Our target is a DUF3237 family protein from Bacillales, with this sequence: MPKLLYKISGRFVKIDEIGNIPGGERKNFHFMGDCEGEQLKGTLRGVDYALTKDGTVHIHIHELFTTDQGEKITIERNGHSLPSEDPDMILLEGTGRAGTGSSRLAWLNEVPIVWKAWINRKDVHFSAEVYHS

We start from a minibinder of 94 residues: MEELLKALENAGEFMADILKSIFLKGDSENAKIFLEIANKMTDEQLEKFVDFAEAAYRKLKKGNLKEFEEIFEEMVEFIKEVIEEILEEEEEEQ

A model of the two together, with the target as the first chain:
Amino acid sequence: MPKLLYKISGRFVKIDEIGNIPGGERKNFHFMGDCEGEQLKGTLRGVDYALTKDGTVHIHIHELFTTDQGEKITIERNGHSLPSEDPDMILLEGTGRAGTGSSRLAWLNEVPIVWKAWINRKDVHFSAEVYHS
Amino acid sequence: MEELLKALENAGEFMADILKSIFLKGDSENAKIFLEIANKMTDEQLEKFVDFAEAAYRKLKKGNLKEFEEIFEEMVEFIKEVIEEILEEEEEEQ
């Protein structure tokens, strides 16, 4: 049963419009966010190397989570968009892995993660929830 | 495009207010305007902006308001320099 690790309140800070490449349309979404969770509180920054093909957005994220204590966690997430009844909303889900040299947080190295996110197309803010599976 | 140019022409006078509305209130309209500025940044400029923004936000989150204001003021001055470079490029291309 998935357990919530932290929530992300995020914001896009730059979008690289790469255009059509073999495999689809690429945009790189640079973002930063605030993370709130019982054991994982801090800020993050990252890039989503998104690829849109046949109406589906494929997600590949590299991010750096810095805890309030200054510990650093690298996170890699992969995912995809889901069908949405609201044309203004993009629903995302996926999996990922975290890595850290922190002894306090070393348990993160052993735990696969799953995540979901909500983005309004008309906004620059997004929300996400990250769970260990 | 003309909204971005008008916003850029006003940036020196109002940039602190624009950025504060984004940081403190989550102002989506001002964030979209700022995103247009950020899209014209070099990779080095973007990295500096994110460093400033992260540092300022961490101070704000901890309630260190004096340090937040100091970092925020440095960030605003940096963004003004970026805007001046963008405006100079636009004038040269006309």
């Amino acid at each position: 049963m998935p357990k919530l690790l932290y929530k992300i309140s995020g914001r896009f800070v730059k979008i690289d419009e790469i255009g059509n490449i073999p495999g689809g349309e690429r945009k790189n979404f640079h973002f930063m966010g605030d993370c709130e969770g019982e054991q994982l509180k801090g800020t993050l920054r990252g890039v989503d190397y998104a690829l849109t093909k046949d109406g589906t957005v494929h997600i590949h994220i590299h991010e750096l989570f810095t805890t309030d204590q200054g510990e650093k966690i690298t996170i890699e997430r992969n995912g995809h968009s889901l069908p949405s009844e609201d044309p203004d909303m993009i629903l995302l889900e996926g999996t990922g892995r975290a890595g850290t040299g922190s002894s306090r947080l070393a348990w993160l190295n052993e735990v696969p993660i799953v995540w979901k996110a909500w983005i309004n197309r008309k906004d620059v803010h997004f929300s996400a929830e990250v769970y260990h599976s | 495009m003309e909204e971005l140019l008008k916003a850029l022409e006003n940036a020196g006078e109002f940039m602190a207010d624009i950025l504060k509305s984004i940081f403190l209130k989550g102002d989506s309209e001002n964030a979209k305007i700022f995103l247009e500025i950020a899209n014209k940044m070099t990779d080095e400029q973007l990295e500096k902006f994110v460093d400033f923004a992260e540092a300022a936000y961490r101070k704000l989150k901890k309630g260190n308001l004096k340090e937040f204001e100091e970092i925020f003021e440095e960030m605003v001055e940096f963004i003004k320099e970026v805007i001046e470079e963008i405006l100079e490029e636009e004038e040269e291309e006309q």

Every structure and binding outcome here is a computational prediction, and none comes from an assay.

The first design makes one swap in a binder loop, L24G, and predicted affinity is much higher. Neither leucine nor glycine keeps a steady contact with the target. Nearby, though, the binder's S21 now rests against target R11 and hydrogen-bonds to it through both backbone and side chain. Glycine may let the loop bend in a way that brings S21 into place. This design becomes our template, the running best on which new swaps are made.

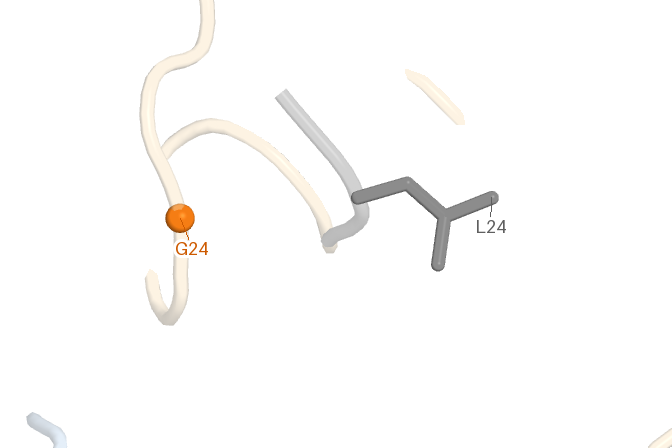
L24G is shown with the old binder laid onto the new pose, old side chain gray and new orange, with no target residue (blue in other close-ups) near enough to draw. Throughout, dashed lines are the polar contacts of just the one model drawn; the text counts only contacts that most of the models share.

Next come L46F, D51Q, R58Q and K61R, all on the binder's helix 4, and predicted affinity is about unchanged. F46 adds contact with target V13, R61 adds a salt bridge to target E36, and Q58 bonds to target T43 in place of the target backbone. Meanwhile, binder positions 51 and 54 both lose their salt bridges to target R45. Gains and losses may cancel, and the template stays.

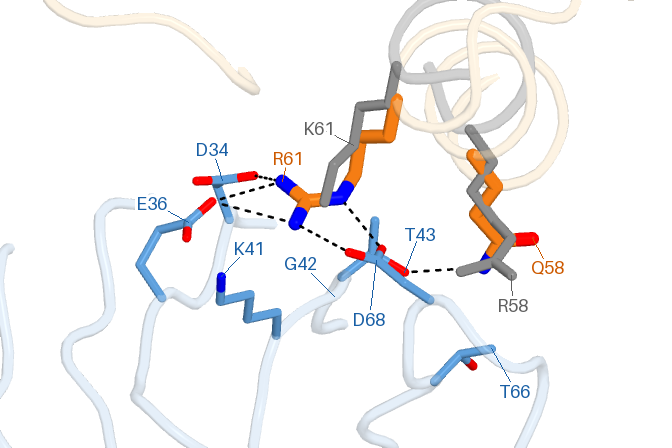
K61R and R58Q appear with target D34, E36, T43 and D68.

With F23A on helix 2 and D43E, L46K and E54D on helix 4, the design is predicted to bind much worse. It has no reliable placement, so we can only reason from the template. There, L46 lies against target K14 and H30, where a lysine would put like charges together. Shortening E54 could also strain its bridge to target R45, but we cannot separate the four effects.

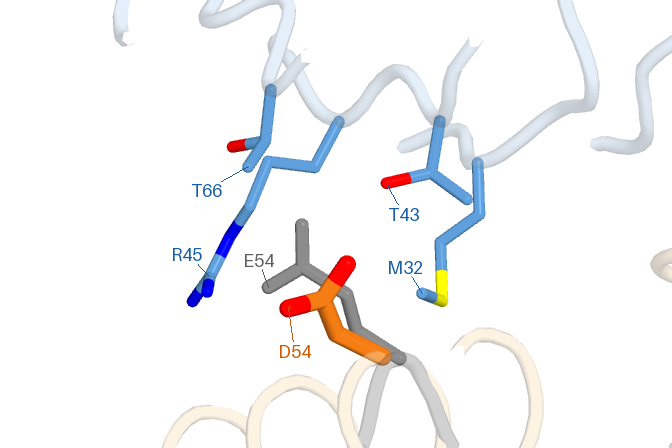
E54D is laid onto the template's pose beside target M32, T43, R45 and T66.

Pairing N39I on helix 3 with E54Q gives much lower predicted affinity. Position 39 only grazes the target, before and after. Q54 still hydrogen-bonds to target T43 but lacks the charge to pair with target R45. The binder also shifts, losing contacts with target R11 and K14. Either swap could be responsible.

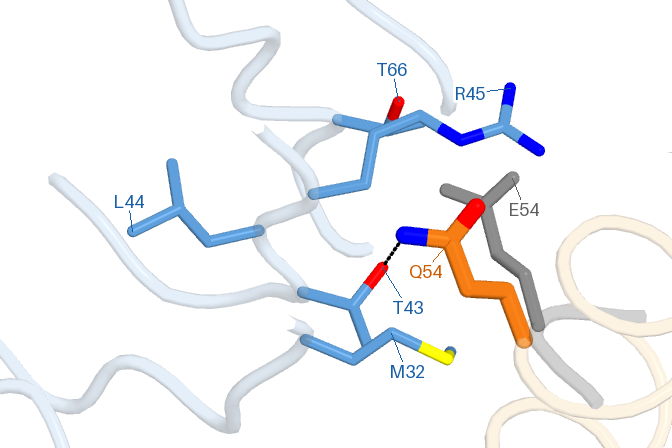
E54Q is shown among target M32, T43, R45 and T66.

Now take L35D, A38L and N39Y on helix 3, together with D43H. Predicted affinity is much lower, and no trustworthy complex emerges. In the template, L35 nestles among target V13, K14, I15 and V124, a largely nonpolar setting that probably suits aspartate poorly. Leucine at 38 may crowd target K14, and D43H removes the acid that pairs with that lysine.

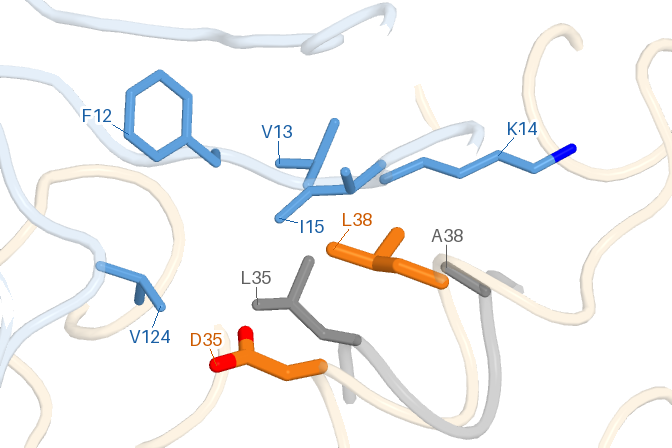
L35D and A38L are laid onto the template's pose near target V13, K14, I15 and V124.

A design combining S21D on helix 2, L35V on helix 3, and F49M and A53S on helix 4 is predicted to bind much worse. D21 trades serine's hydrogen bonds to target R11 for a salt bridge. The shorter V35 reaches only target V13, M49 has no lasting contact, and S53 stays against target M32. Thinner packing is one plausible cause, and the new charge pair does not rescue the design.

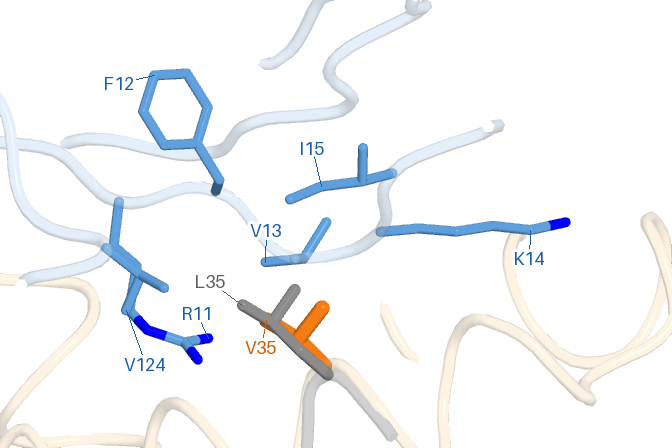
L35V appears with target V13, K14, I15 and V124.

When S21D comes with D51G, predicted affinity is much lower. This time D21 lies against target R11 and H125 without forming a salt bridge. G51 gives up the bridge to target R45, and glycine also tends to destabilize a helix, so both swaps may contribute.

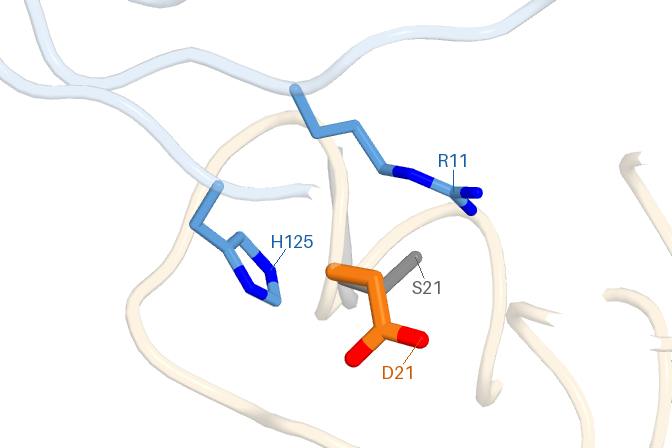
S21D is shown beside target R11 and H125.

S21N alone lowers predicted affinity. Asparagine keeps the backbone hydrogen bond to target R11 but loses the one from the side chain. On helix 3, the binder's A31 slips off target R11, and its L35 off target V124. Serine's small size seems to suit this spot, letting the surrounding contacts form.

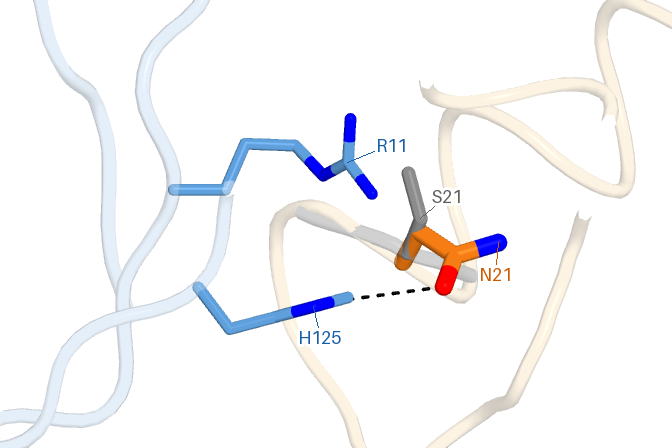
S21N appears with target R11 and H125.

The next design carries I22L on helix 2, A38S on helix 3, and E54D and R58F on helix 4, and it is predicted to bind worse. Where I22 sits against target V13 and M32, leucine merely skims the surface. The shorter D54 holds target T43 but loses target R45 and T66. S38 finds the backbone of target V13 and F58 leans on target D68, apparently without making up the difference.

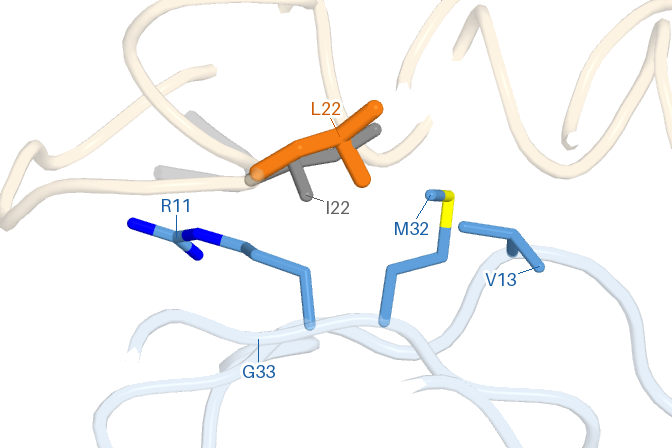
I22L is shown with target R11, V13, M32 and G33.

Two swaps on helix 3, S28T and N39I, bring much lower predicted affinity. The design cannot be placed with confidence, and both original residues only brush the target, so the contacts offer little explanation. Threonine and isoleucine branch close to the backbone, which might disturb the helix.

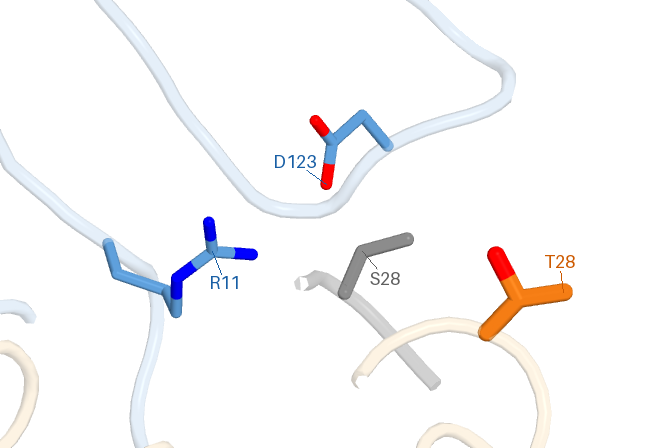
S28T is laid onto the template's pose near target R11 and D123.

For A38L with the helix 4 swaps E47W, F49Y and R58D, predicted affinity is much lower. Its position on the target is too uncertain to read contacts from. Judging by the template, three larger side chains could crowd the interface, and D58 would bring a negative charge close to target D68.

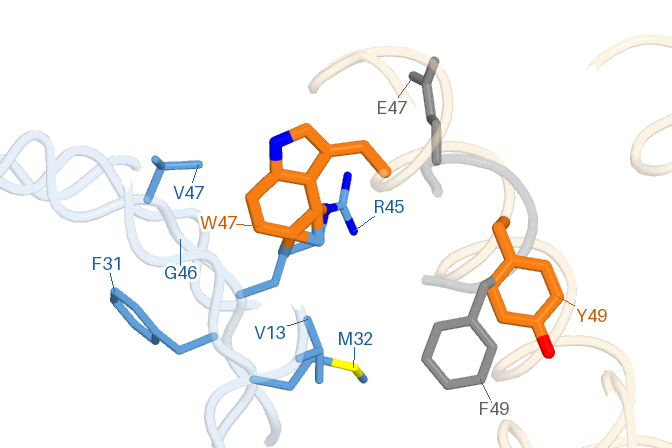
E47W and F49Y appear with target V13, M32 and R45.

Now L46F and R58Q return as a pair, and the design is predicted to bind better. Phenylalanine keeps leucine's contacts with target K14 and H30 and extends to target V13, plausibly covering more nonpolar surface. Glutamine exchanges arginine's bonds to the backbone of target T67 and D68 for one to target T43. The gain could come from either swap, and it survives the loss of the side-chain bond from binder S21 to target R11. Since the same pair made no headway alongside D51Q and K61R, those two together seem to carry a cost. L46F and R58Q enter the template.

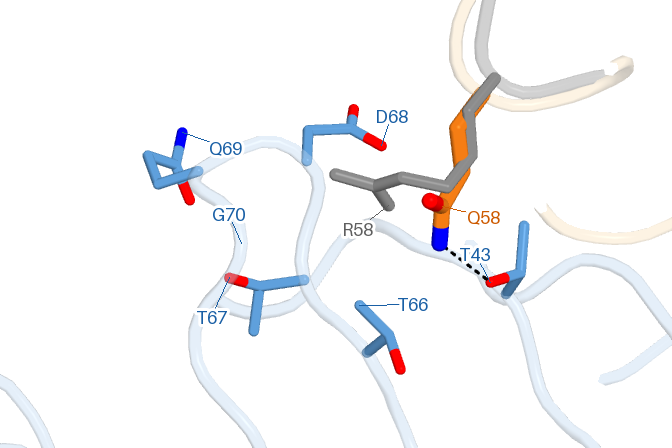
R58Q is shown with target T43, T66, T67 and D68.

M15A, on helix 2, leaves predicted affinity essentially level. Neither side chain holds a contact with the target, which may explain the tolerance, although binder E54 does lose a hydrogen bond to target T66. The template keeps its methionine.

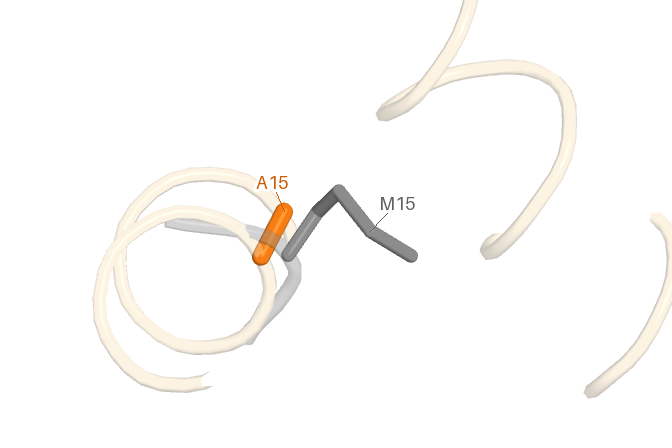
M15A is shown with no target residue near enough to draw.

Then we have one swap on each helix: L4I, F23R, N39S and K61R. Predicted affinity is higher. R23 replaces phenylalanine's packing against target M32, G33 and T43 with a salt bridge to target D34. R61 keeps lysine's bridges to target D34 and D68 and adds target E36, while the backbone of binder I22 gains hydrogen bonds to target S9 and G10. I4 and S39 make no steady contact. Arginine's broad charged tip suits a cluster of acids, so the arginines are the likelier contributors, though neither is tested alone. All four swaps join the template.

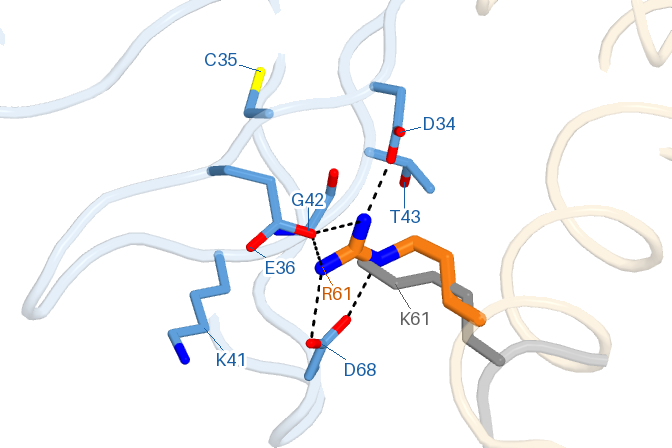
K61R appears with target D34, E36, G42 and D68.

Combining I22V and the helix 3 swap A31L with two reversals, R23F and R61K, gives a design predicted to bind worse. F23 loses the bridge to target D34, and K61 the bridge to target E36. V22 lacks the backbone bonds to target S9, G10 and H125, while L31 settles against target R11 and V124. This fits a useful role for the arginines, without isolating it.

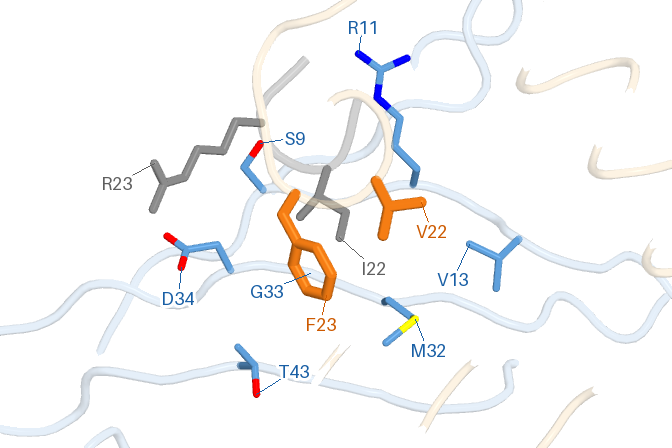
I22V and R23F are shown with target S9, V13, M32, D34 and T43.

With Q58K alone, predicted affinity is much lower. Glutamine both rests against target T43 and hydrogen-bonds to it, whereas lysine leaves that threonine and only grazes target D68. So nearby acids do not make every positive charge useful: a neutral amide that reaches the threonine appears to fit better here.

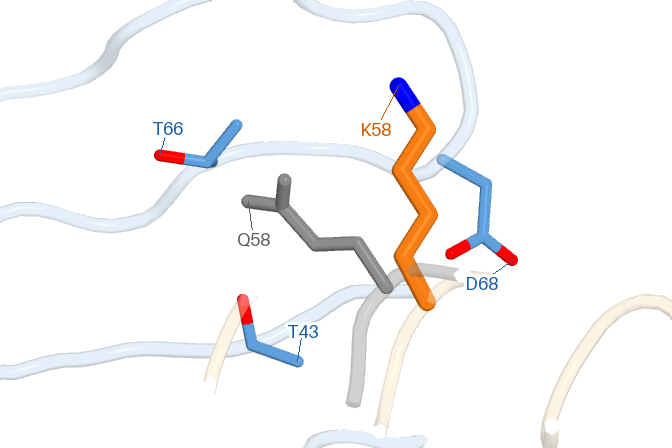
Q58K appears beside target T43, T66 and D68.

The design with L8E on helix 1 and A38G on helix 3 is predicted to bind much worse. G38 replaces alanine's packing against target K14 with a backbone hydrogen bond, and binder I22 loses its hold on target S9, R11 and D34. Position 8 has no steady target contact in either form, so any harm from glutamate may act through the binder's own fold, which glycine could also loosen.

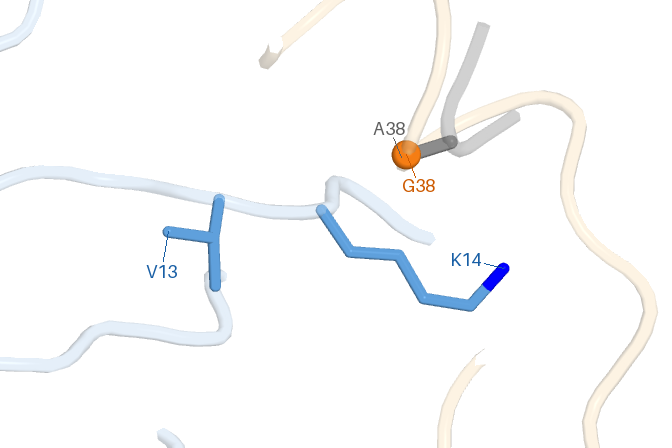
A38G is shown with target V13 and K14.

S21N is tried on the current template, and predicted affinity is lower. Asparagine again meets target R11 through packing and a backbone bond, without serine's side-chain bond. Next door, binder I22 loses its backbone bonds to target S9 and G10, though new bonds form elsewhere. In both templates, the larger residue seems to unsettle its neighbours.

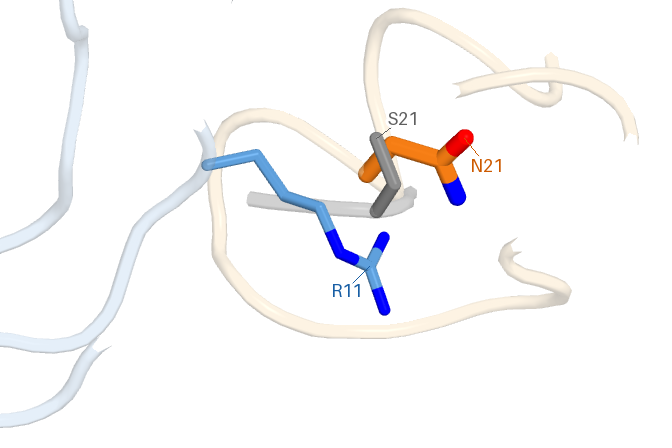
S21N appears beside target R11.

A38S on its own is predicted to bind worse. Serine stays against target K14 and even adds a hydrogen bond to the backbone of target V13. However, the binder's L35, Y57 and Q58 lose packing against target F12, D34 and T43, respectively. Perhaps accommodating the hydroxyl costs more than its bond returns.

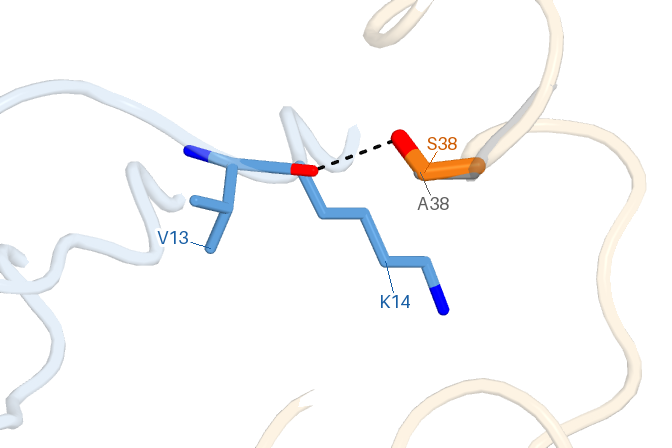
A38S is shown with target V13 and K14.

The best design overall is therefore the template carrying L4I, F23R, L24G, N39S, L46F, R58Q and K61R. Its predicted affinity is much higher than that of the starting design, and its interface is modelled with confidence.

Here is its sequence: MEEILKALENAGEFMADILKSIRGKGDSENAKIFLEIASKMTDEQFEKFVDFAEAAYQKLRKGNLKEFEEIFEEMVEFIKEVIEEILEEEEEEQ

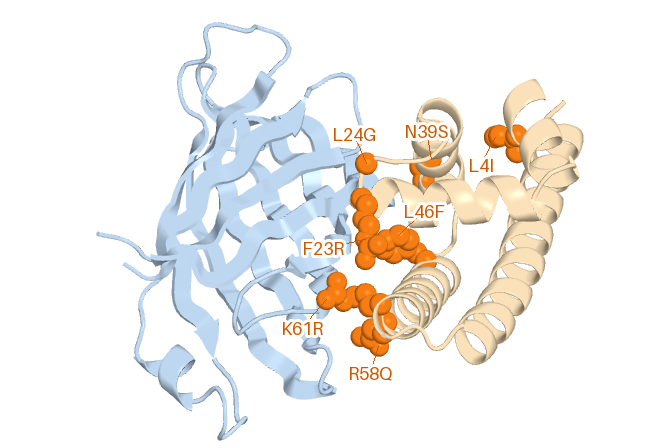
The whole final complex has the target in pale blue and the binder in pale orange, with side chains that differ from the start as orange spheres.

So what does this target want from a binder? The predictions favor nonpolar cover over the target's strands around V13, K14 and M32. On the binder, that means leucine at 35, a small alanine at 38 and phenylalanine at 46, supported by F34, F49, V50 and A53. Near target S9 through R11, they favor a compact serine at binder position 21 and isoleucine at 22, with glycine in the loop at 24, the clearest single gain.

Around that patch, the predictions favor matching charges. The binder's D43 faces target K14, and its E47, D51 and E54 surround target R45. Arginines at binder positions 23 and 61 together meet the target's D34, E36 and D68, while a neutral glutamine at 58 engages target T43.

The swaps to avoid most clearly are lysine at 58, asparagine at 21 and serine at 38, each of which lowers predicted affinity alone. With less certainty, because the swaps come in groups, the predictions also disfavor aspartate at 21, a shorter or charged residue at 35, leucine or glycine at 38, a bulky residue at 39, and shortening or neutralizing the acid at 54. An added hydrogen bond or salt bridge is best judged together with the contacts it displaces.